Mutating a nanobody against a bacterial ASCH domain protein

The starting design was a nanobody of 113 residues, modelled against an ASCH domain-containing protein from bacteria. Every structure here was computed, and each effect on binding came from a calculation rather than an experiment.

The target sequence: MRTSASKTQTRVARWTPTLAKTRALSLRQPWAWLVVNGYKDIENRSWRTNHRGPLLIHASSTRTDFTIENLAKIEKIHGVRVPQKVDIGGIVGLVDVADCLQRHSSKWYFSGNWAWVLKRPQRLPFRECKAVVGLFTPKFKKR

The starting nanobody: QVQLQESGGGLVQAGGSLRLSCAASGNISSTIYMGWYRQAPGKEREFVAAIFWDGGTSYADSVKGRFTISRDNAKNTVYLQMNSLKPEDTAVYYCASGSDGYWGQGTQVTVSS

Structure prediction before any mutation:
């Protein structure tokens, strides 16, 4: 099914040693999926960041936002059909943090938050790791 | 696999300029990004600048407006133009490829007051 939702072009990347040492941020699903697939162009946070450039996107193990109700709202409001099965508990992709603003015109922005402006989304092969609160460098099992 | 070699470091007085170069052994036009990181003694390596496959750039706040990253795909080379240098810019600067994942050997930049 074709979606009419606004979408930034995405790419599929490969894991590299530089990416494995890149800082990450944990997002709950379905928001992580929407980001790395180019639909969601900001992340709402109560706190500002000075981080710029490459940021890994971790999909949280928490399922509290991954509900039939939220998926239906996303489809109705944004025209995006999120798969009912998505990865959790690991890294799912990469973005470029271009800015961090107190206001943003994106339809994904919620007033009162810092908008982390995300560009250049790329998917990565899922790689399991635990999250840490805030920005963190992932720790992976050695390959 | 892309091999990276940094050059252009040196000693410079505060307010001065340097241009770093990163020569790559392979094609850099399709890499996720090419970037610069730096590490001062006793500190963790930190992000400085990146240039992405689409030509877009990102900078650490501490260098925005003073540093400019660019690339020359014909020469497989990435540059970091560093203007208005400050003593806190003193570090070893490393080039990195996001797609192939290797650090270069680094080039020392020392900014004297």
């Amino acid at each position: 099914m074709r979606t009419s939702a606004s979408k930034t072009q995405t790419r599929v990347a490969r894991w590299t040693p530089t990416l494995a040492k890149t800082r990450a941020l944990s997002l709950r699903q379905p928001w992580a999926w929407l980001v790395v697939n180019g639909y969601k162009d900001i992340e709402n946070r109560s706190w500002r960041t000075n981080h710029r450039g490459p940021l890994l996107i971790h999909a949280s193990s928490t399922r509290t936002d991954f509900t039939i109700e939220n998926l239906a709202k996303i489809e109705k409001i944004h025209g995006v059909r999120v798969p009912q099965k998505v990865d959790i508990g690991g890294i799912v992709g990469l973005v470029d943090v271009a800015d961090c603003l107190q206001r943003h015109s994106s339809k994904w922005y919620f007033s009162g938050n810092w908008a982390w402006v995300l560009k250049r989304p790329q998917r990565l092969p899922f790689r399991e790791c635990k999250a840490v609160v805030g920005l963190f460098t992932p720790k992976f099992k050695k390959r | 696999q892309v091999q990276l070699q940094e050059s252009g470091g040196g000693l410079v007085q505060a307010g001065g300029s340097l241009r770093l170069s990163c020569a790559a052994s392979g094609n850099i036009s399709s890499t996720i990004y090419m970037g610069w990181y730096r590490q001062a003694p006793g500190k963790e390596r930190e992000f400085v600048a990146a240039i992405f496959w689409d030509g877009g750039t990102s900078y650490a706040d501490s260098v925005k407006g003073r540093f400019t990253i660019s690339r020359d795909n014909a020469k497989n080379t990435v540059y970091l133009q560093m203007n208005s240098l400050k003593p806190e810019d003193t570090a070893v600067y490393y080039c990195a490829s996001g797609s192939d994942g290797y650090w270069g050997q680094g080039t020392q930049v020392t900014v004297s007051s």

Residues are numbered sequentially along each chain, without an antibody numbering scheme. In CDR1, the backbone of Ser30 hydrogen bonded to the target's Arg11, Ile32 lay against its Ala13, Leu19 and Gln122, and Tyr33 rested on its Pro54. In CDR2, Phe52 covered the target's Pro54, Asp96 and Arg120, while Trp53 met its Arg11, Arg120 and Gln122. The binder's Asp54 formed a salt bridge with that same Arg120, and Ser58 hydrogen bonded to the target's Asp96.

From the framework, Phe47 lay across the target's Arg52, Gly53 and Pro54, and Asp61 paired with Arg52. In CDR3, the backbones of Gly98 and Gly101 hydrogen bonded to the target's Thr16 and Thr18, respectively. This design was the first lead, and each step mutated whichever design ranked highest at the time, the current lead.

Step 1. Tyr33Met put a flexible thioether in place of the CDR1 ring that rested on the target's Pro54. The variant ranked worse, and Tyr33 stayed. The model could not place the mutant with confidence, so there were no new contacts to read. Aromatic faces stack well on proline rings, and methionine may have been a poor substitute for that flat surface.

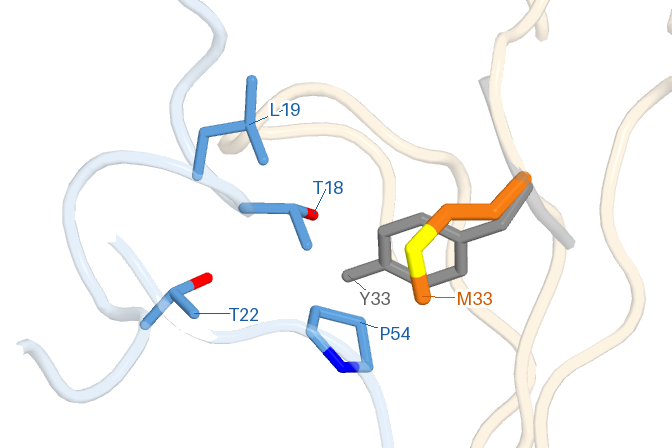
Tyr33Met overlaid on the lead's pose near the target's Leu19 and Pro54, with the old side chain in gray, the new one in orange and target residues in blue. The close-ups each come from a single predicted structure, whose polar contacts are dashed; a bond that most other predictions lack is treated as absent in the text.

Step 2. Gly98Lys added a long, positively charged side chain in CDR3, where glycine had bonded to the target's Thr16 through its backbone. The mutation was predicted to destabilize the complex and was dropped. No reliable pose emerged. With the main chain so close to the target, there was perhaps too little room for lysine.

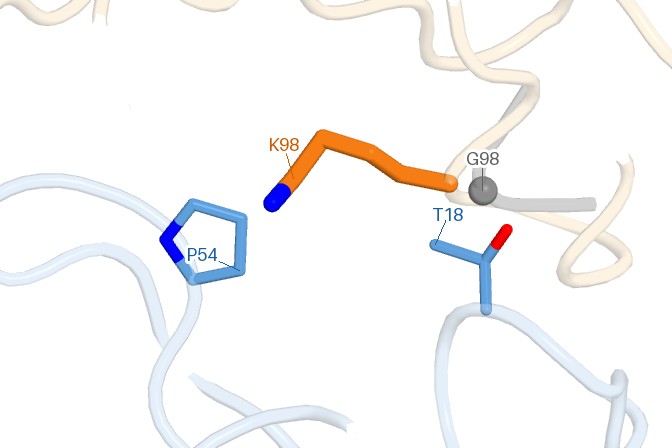
Gly98Lys overlaid on the lead's pose, with the target's Thr18 and Pro54.

Step 3. Asp100Asn removed the charge from a CDR3 residue that only grazed the target's Thr16 and Pro17. The modelled interaction got weaker, so the aspartate was retained. The mutant's placement was uncertain, and such marginal contacts did not explain the loss.

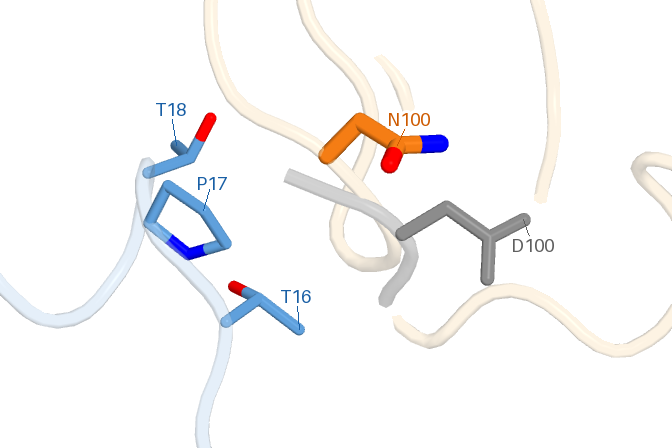
Asp100Asn overlaid on the lead's pose, beside the target's Thr16, Pro17 and Thr18.

Step 4. Gly56Ser gave a small polar side chain to a CDR2 position that had only brushed the target's Arg120. It was expected to reduce affinity, and the starting design remained the current lead. Again, no dependable pose was found. Glycine can adopt backbone angles that other residues resist, and this loop may have needed that freedom.

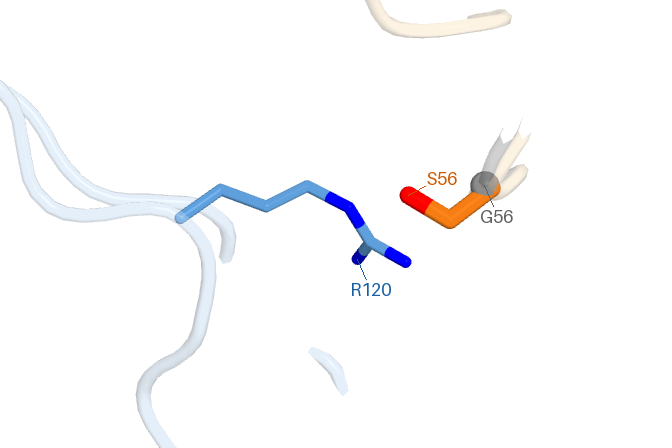
Gly56Ser overlaid on the lead's pose, next to the target's Arg120.

Step 5. Gly98Ser placed a short hydroxyl side chain on the CDR3 residue whose backbone bonded to the target's Thr16. This variant ranked far better and became the current lead. Ser98 kept the backbone bond to Thr16, while the binder's Gly101 lost its bond to Thr18. Those contacts alone did not account for so large a gain. Serine may have steadied the loop while being small enough to fit where lysine apparently had not.

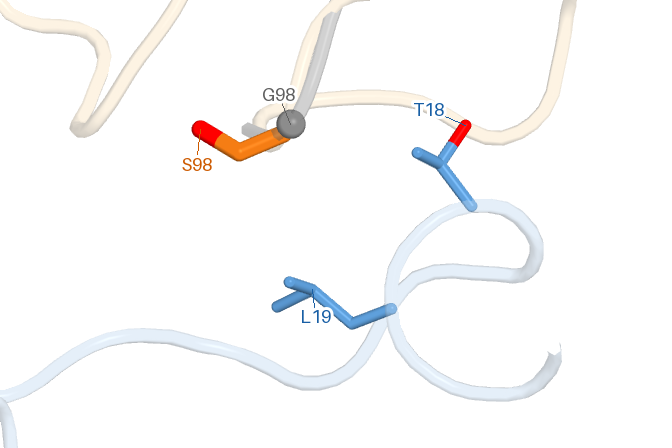
Gly98Ser, shown with the target's Thr18 and Leu19.

Step 6. Asp54Pro, made on the lead that now carried Ser98, replaced the CDR2 acid that lay against the target's Arg120 and formed a salt bridge with it. The modelled interaction became much weaker, and the mutation was discarded. The variant had no trustworthy pose. Proline cannot pair with arginine and also restricts the backbone, so either the lost charge or a distorted loop could have been responsible.

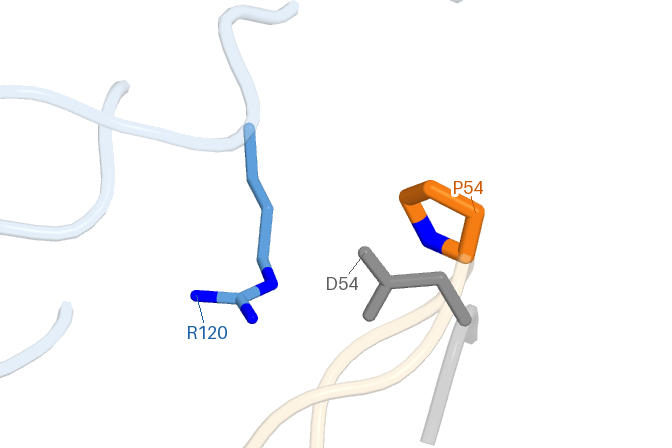
Asp54Pro overlaid on the lead's pose, with the target's Arg120.

Step 7. Tyr33Arg exchanged the binder's ring on the target's Pro54 for a long, basic side chain. A large destabilization of the complex was predicted, so tyrosine was kept. The model settled on no convincing arrangement. Proline offers a charged group nothing to pair with, and arginine, like methionine, lacked the aromatic ring that probably suited this spot.

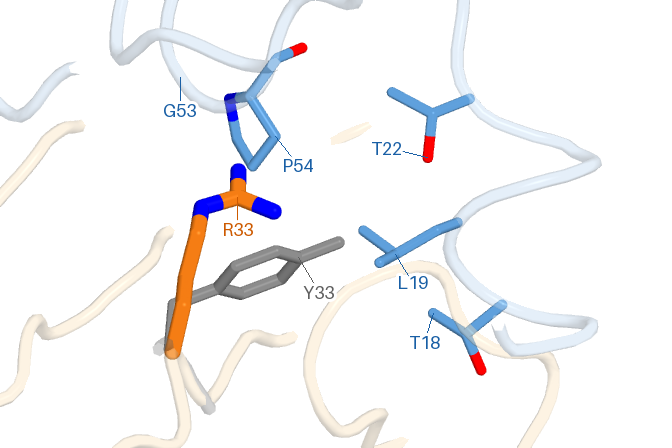
Tyr33Arg overlaid on the lead's pose, among the target's Thr18, Leu19, Thr22, Gly53 and Pro54.

Step 8. Ser98Tyr brought a bulky ring to the CDR3 position bonded through its backbone to the target's Thr16. It ranked far worse than the current lead, which kept Ser98. The mutant could not be positioned reliably. Taken with the lysine result, this suggested a size limit, since tyrosine offered a hydroxyl as serine did but needed far more space.

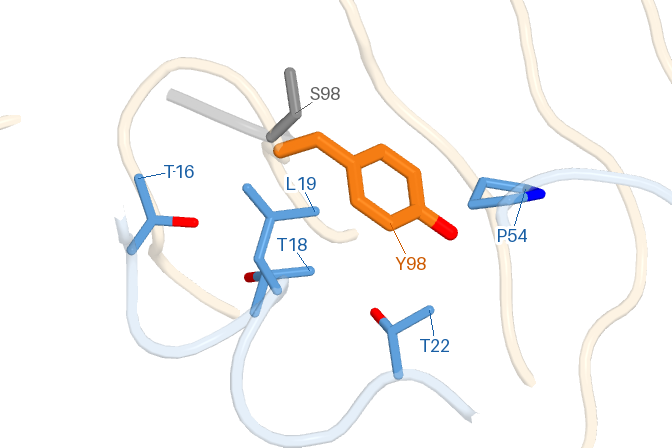
Ser98Tyr, with the target's Thr16, Thr18, Leu19, Thr22 and Pro54.

Step 9. Phe52Met swapped the CDR2 ring covering the target's Pro54, Asp96 and Arg120 for a slimmer nonpolar chain. Affinity was expected to fall sharply, and Phe52 stayed. The mutant's contacts could not be established. A flat ring can lie against an arginine's guanidinium group, and methionine likely supplied that surface less well, although it was also hydrophobic.

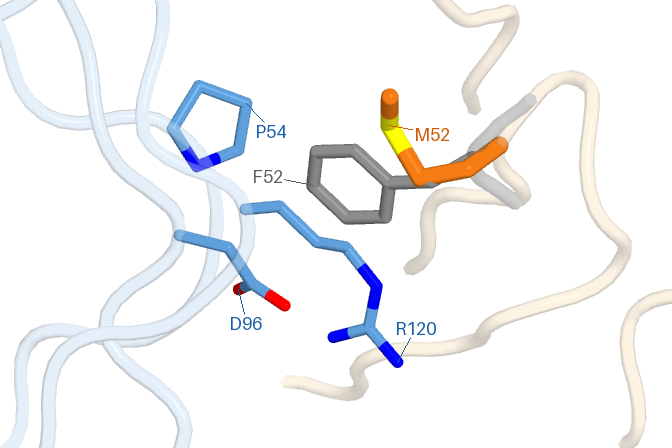
Phe52Met overlaid on the lead's pose, against the target's Pro54, Asp96 and Arg120.

Step 10. Asp54Glu lengthened the binder's salt bridge partner for the target's Arg120 by one methylene group, preserving its charge. The modelled interaction weakened greatly, and the lead was unchanged. No confident placement resulted. With both proline and glutamate faring badly, the position seemed to need aspartate's particular geometry, whether to reach Arg120 at the proper distance or to shape its own loop.

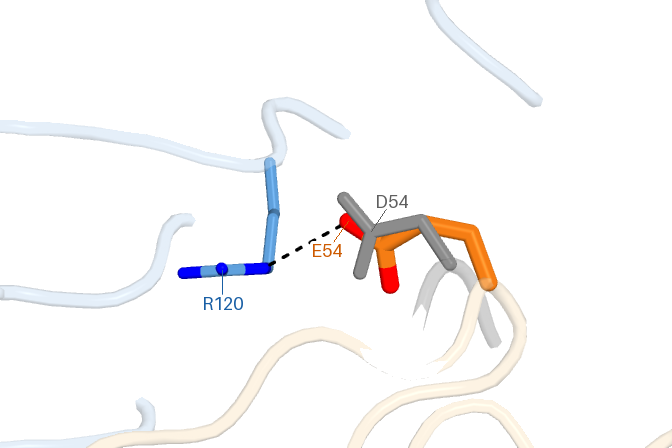
Asp54Glu, beside the target's Arg120.

Step 11. Tyr33Ile substituted a branched aliphatic side chain for the CDR1 ring on the target's Pro54. The variant ranked far worse and was set aside. Its pose was unresolved, but the result suggested that hydrophobic character alone could not stand in for tyrosine's broad, flat face.

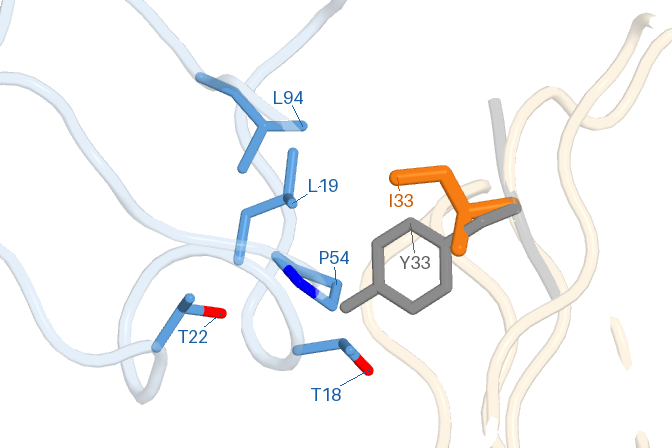
Tyr33Ile overlaid on the lead's pose, near the target's Leu19, Pro54 and Leu94.

Step 12. Ile32Trp enlarged a CDR1 residue that, in the current lead, touched the target's Ala13, Leu94 and Gln122. The mutation was predicted to stabilize the complex greatly, and it was carried forward with Ser98. Trp32 gave up Ala13 but spread over the target's Pro54, Leu94, Val95, Arg120 and Gln122, and it hydrogen bonded to the backbone of Arg120. Meanwhile, the binder's Phe52 lost contact with Pro54. The indole probably helped by covering nonpolar strand residues that isoleucine could not span, while its ring NH supplied a hydrogen bond donor.

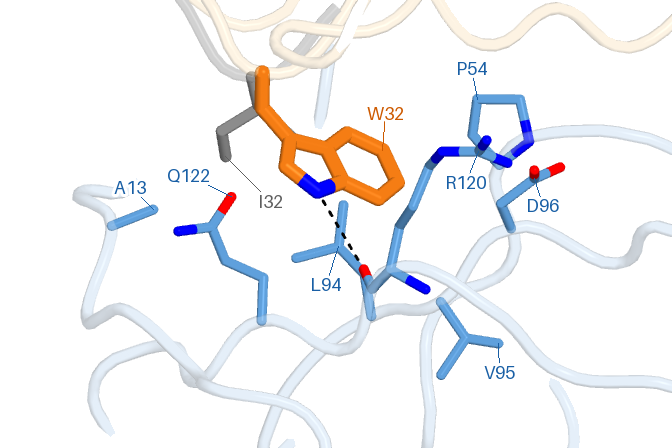
Ile32Trp, with the target's Ala13, Pro54, Leu94, Val95, Asp96, Arg120 and Gln122.

Step 13. Trp32Val put a small branched residue in place of the indole that spanned this patch and bonded to the backbone of the target's Arg120. It was expected to reduce affinity severely, so Trp32 remained. The model gave no secure pose. Valine, like isoleucine, has neither tryptophan's reach nor a side chain donor, which fitted the reading that this site rewarded size, a hydrogen bond, or both.

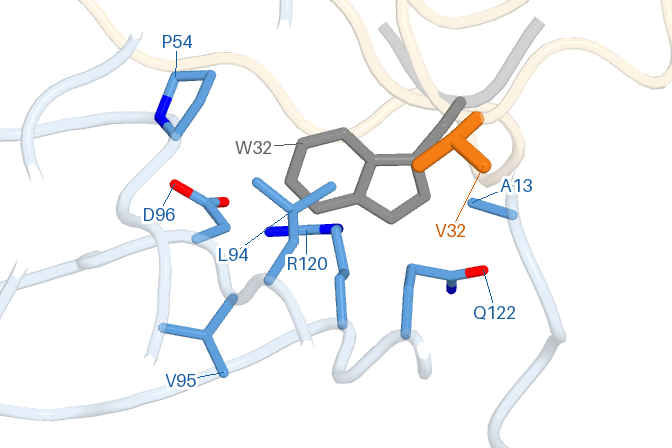
Trp32Val, amid the target's Pro54, Leu94, Val95, Arg120 and Gln122.

Step 14. Tyr33Lys introduced a flexible, positively charged chain where the binder's tyrosine still rested on the target's Pro54. The modelled interaction got much weaker, and the mutation was rejected. Its placement was doubtful too. Charged and nonpolar replacements had now both lost ground here, which pointed to the missing tyrosine ring as the likely common cause.

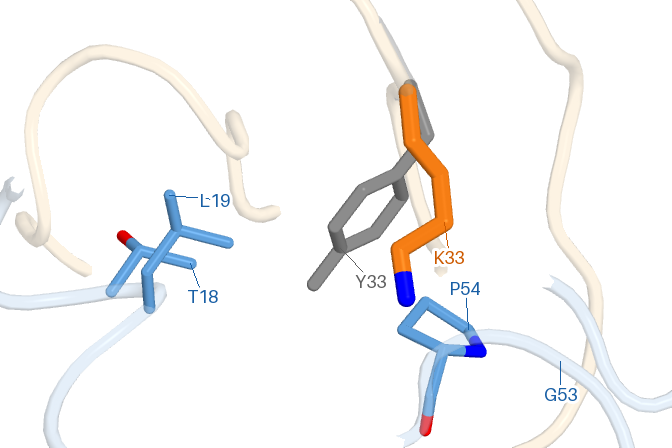
Tyr33Lys overlaid on the lead's pose, with the target's Thr18, Leu19, Gly53 and Pro54.

Step 15. Asp100Asn was tried again, now on the lead carrying Trp32 and Ser98, in which the backbone of Asp100 hydrogen bonded to the target's Thr16 and Thr18. It ranked far worse, and the aspartate stayed. Asn100 still bonded through its backbone to Thr18, including to that residue's main chain, but the link to Thr16 was gone. Asparagine had also been unfavorable in step 3, before these bonds existed, so they were probably not the whole explanation. The negative charge may have mattered, perhaps because it sat near the start of a target helix, where acids are often favored.

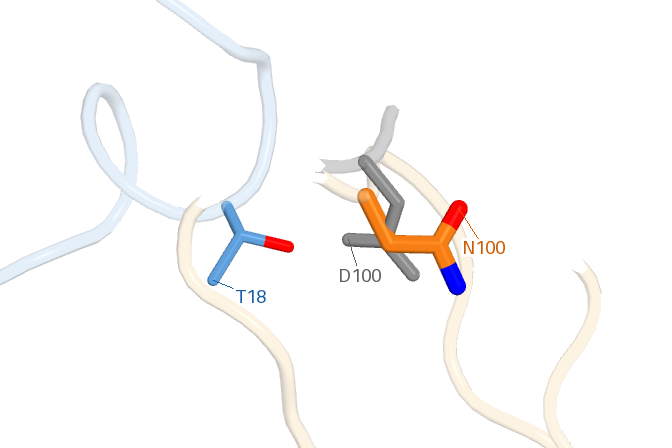
Asp100Asn, next to the target's Thr18.

The best design overall was the one from step 12, carrying Ile32Trp/Gly98Ser. It ranked far better than the start, and its interface was predicted with confidence.

The final sequence: QVQLQESGGGLVQAGGSLRLSCAASGNISSTWYMGWYRQAPGKEREFVAAIFWDGGTSYADSVKGRFTISRDNAKNTVYLQMNSLKPEDTAVYYCASSSDGYWGQGTQVTVSS

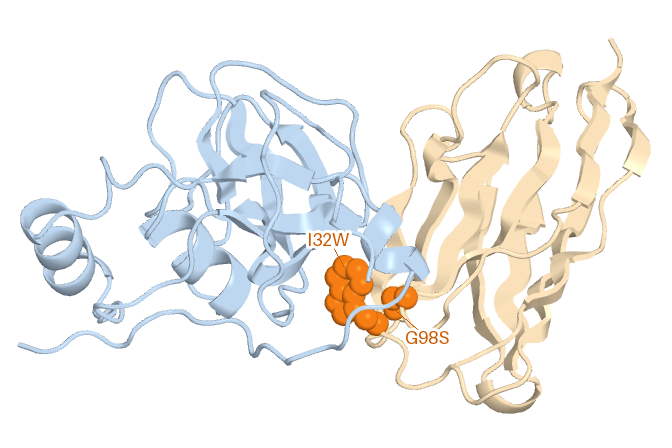
The whole final complex, with the target in pale blue, the binder in pale orange and the side chains of Trp32 and Ser98 as orange spheres.

What the predictions favored against this target was, first, a set of aromatic side chains. The binder's Trp32 covered the target's Pro54, Leu94 and Val95 and bonded to the Arg120 backbone, Tyr33 rested on Pro54, and Phe52 lay against Asp96 and Arg120. They also favored a short acid at binder position 54, paired with Arg120. The binder's Phe47, Ser58 and Asp61 kept their contacts around the target's Arg52, Pro54 and Asp96, but were never mutated, so their importance was untested.

In CDR3, the predictions favored small residues that let the backbone approach the target. The main chain from Ser97 to Asp100 hydrogen bonded to the target's Arg14, Thr16 and Thr18, with serine preferred at 98, where it also touched the target's Leu19, and aspartate at 100. The changes to avoid, by these calculations, were nonaromatic residues at binder positions 32, 33 and 52, proline or a longer acid at 54, serine in place of Gly56, a large side chain at 98, and a neutral amide at 100.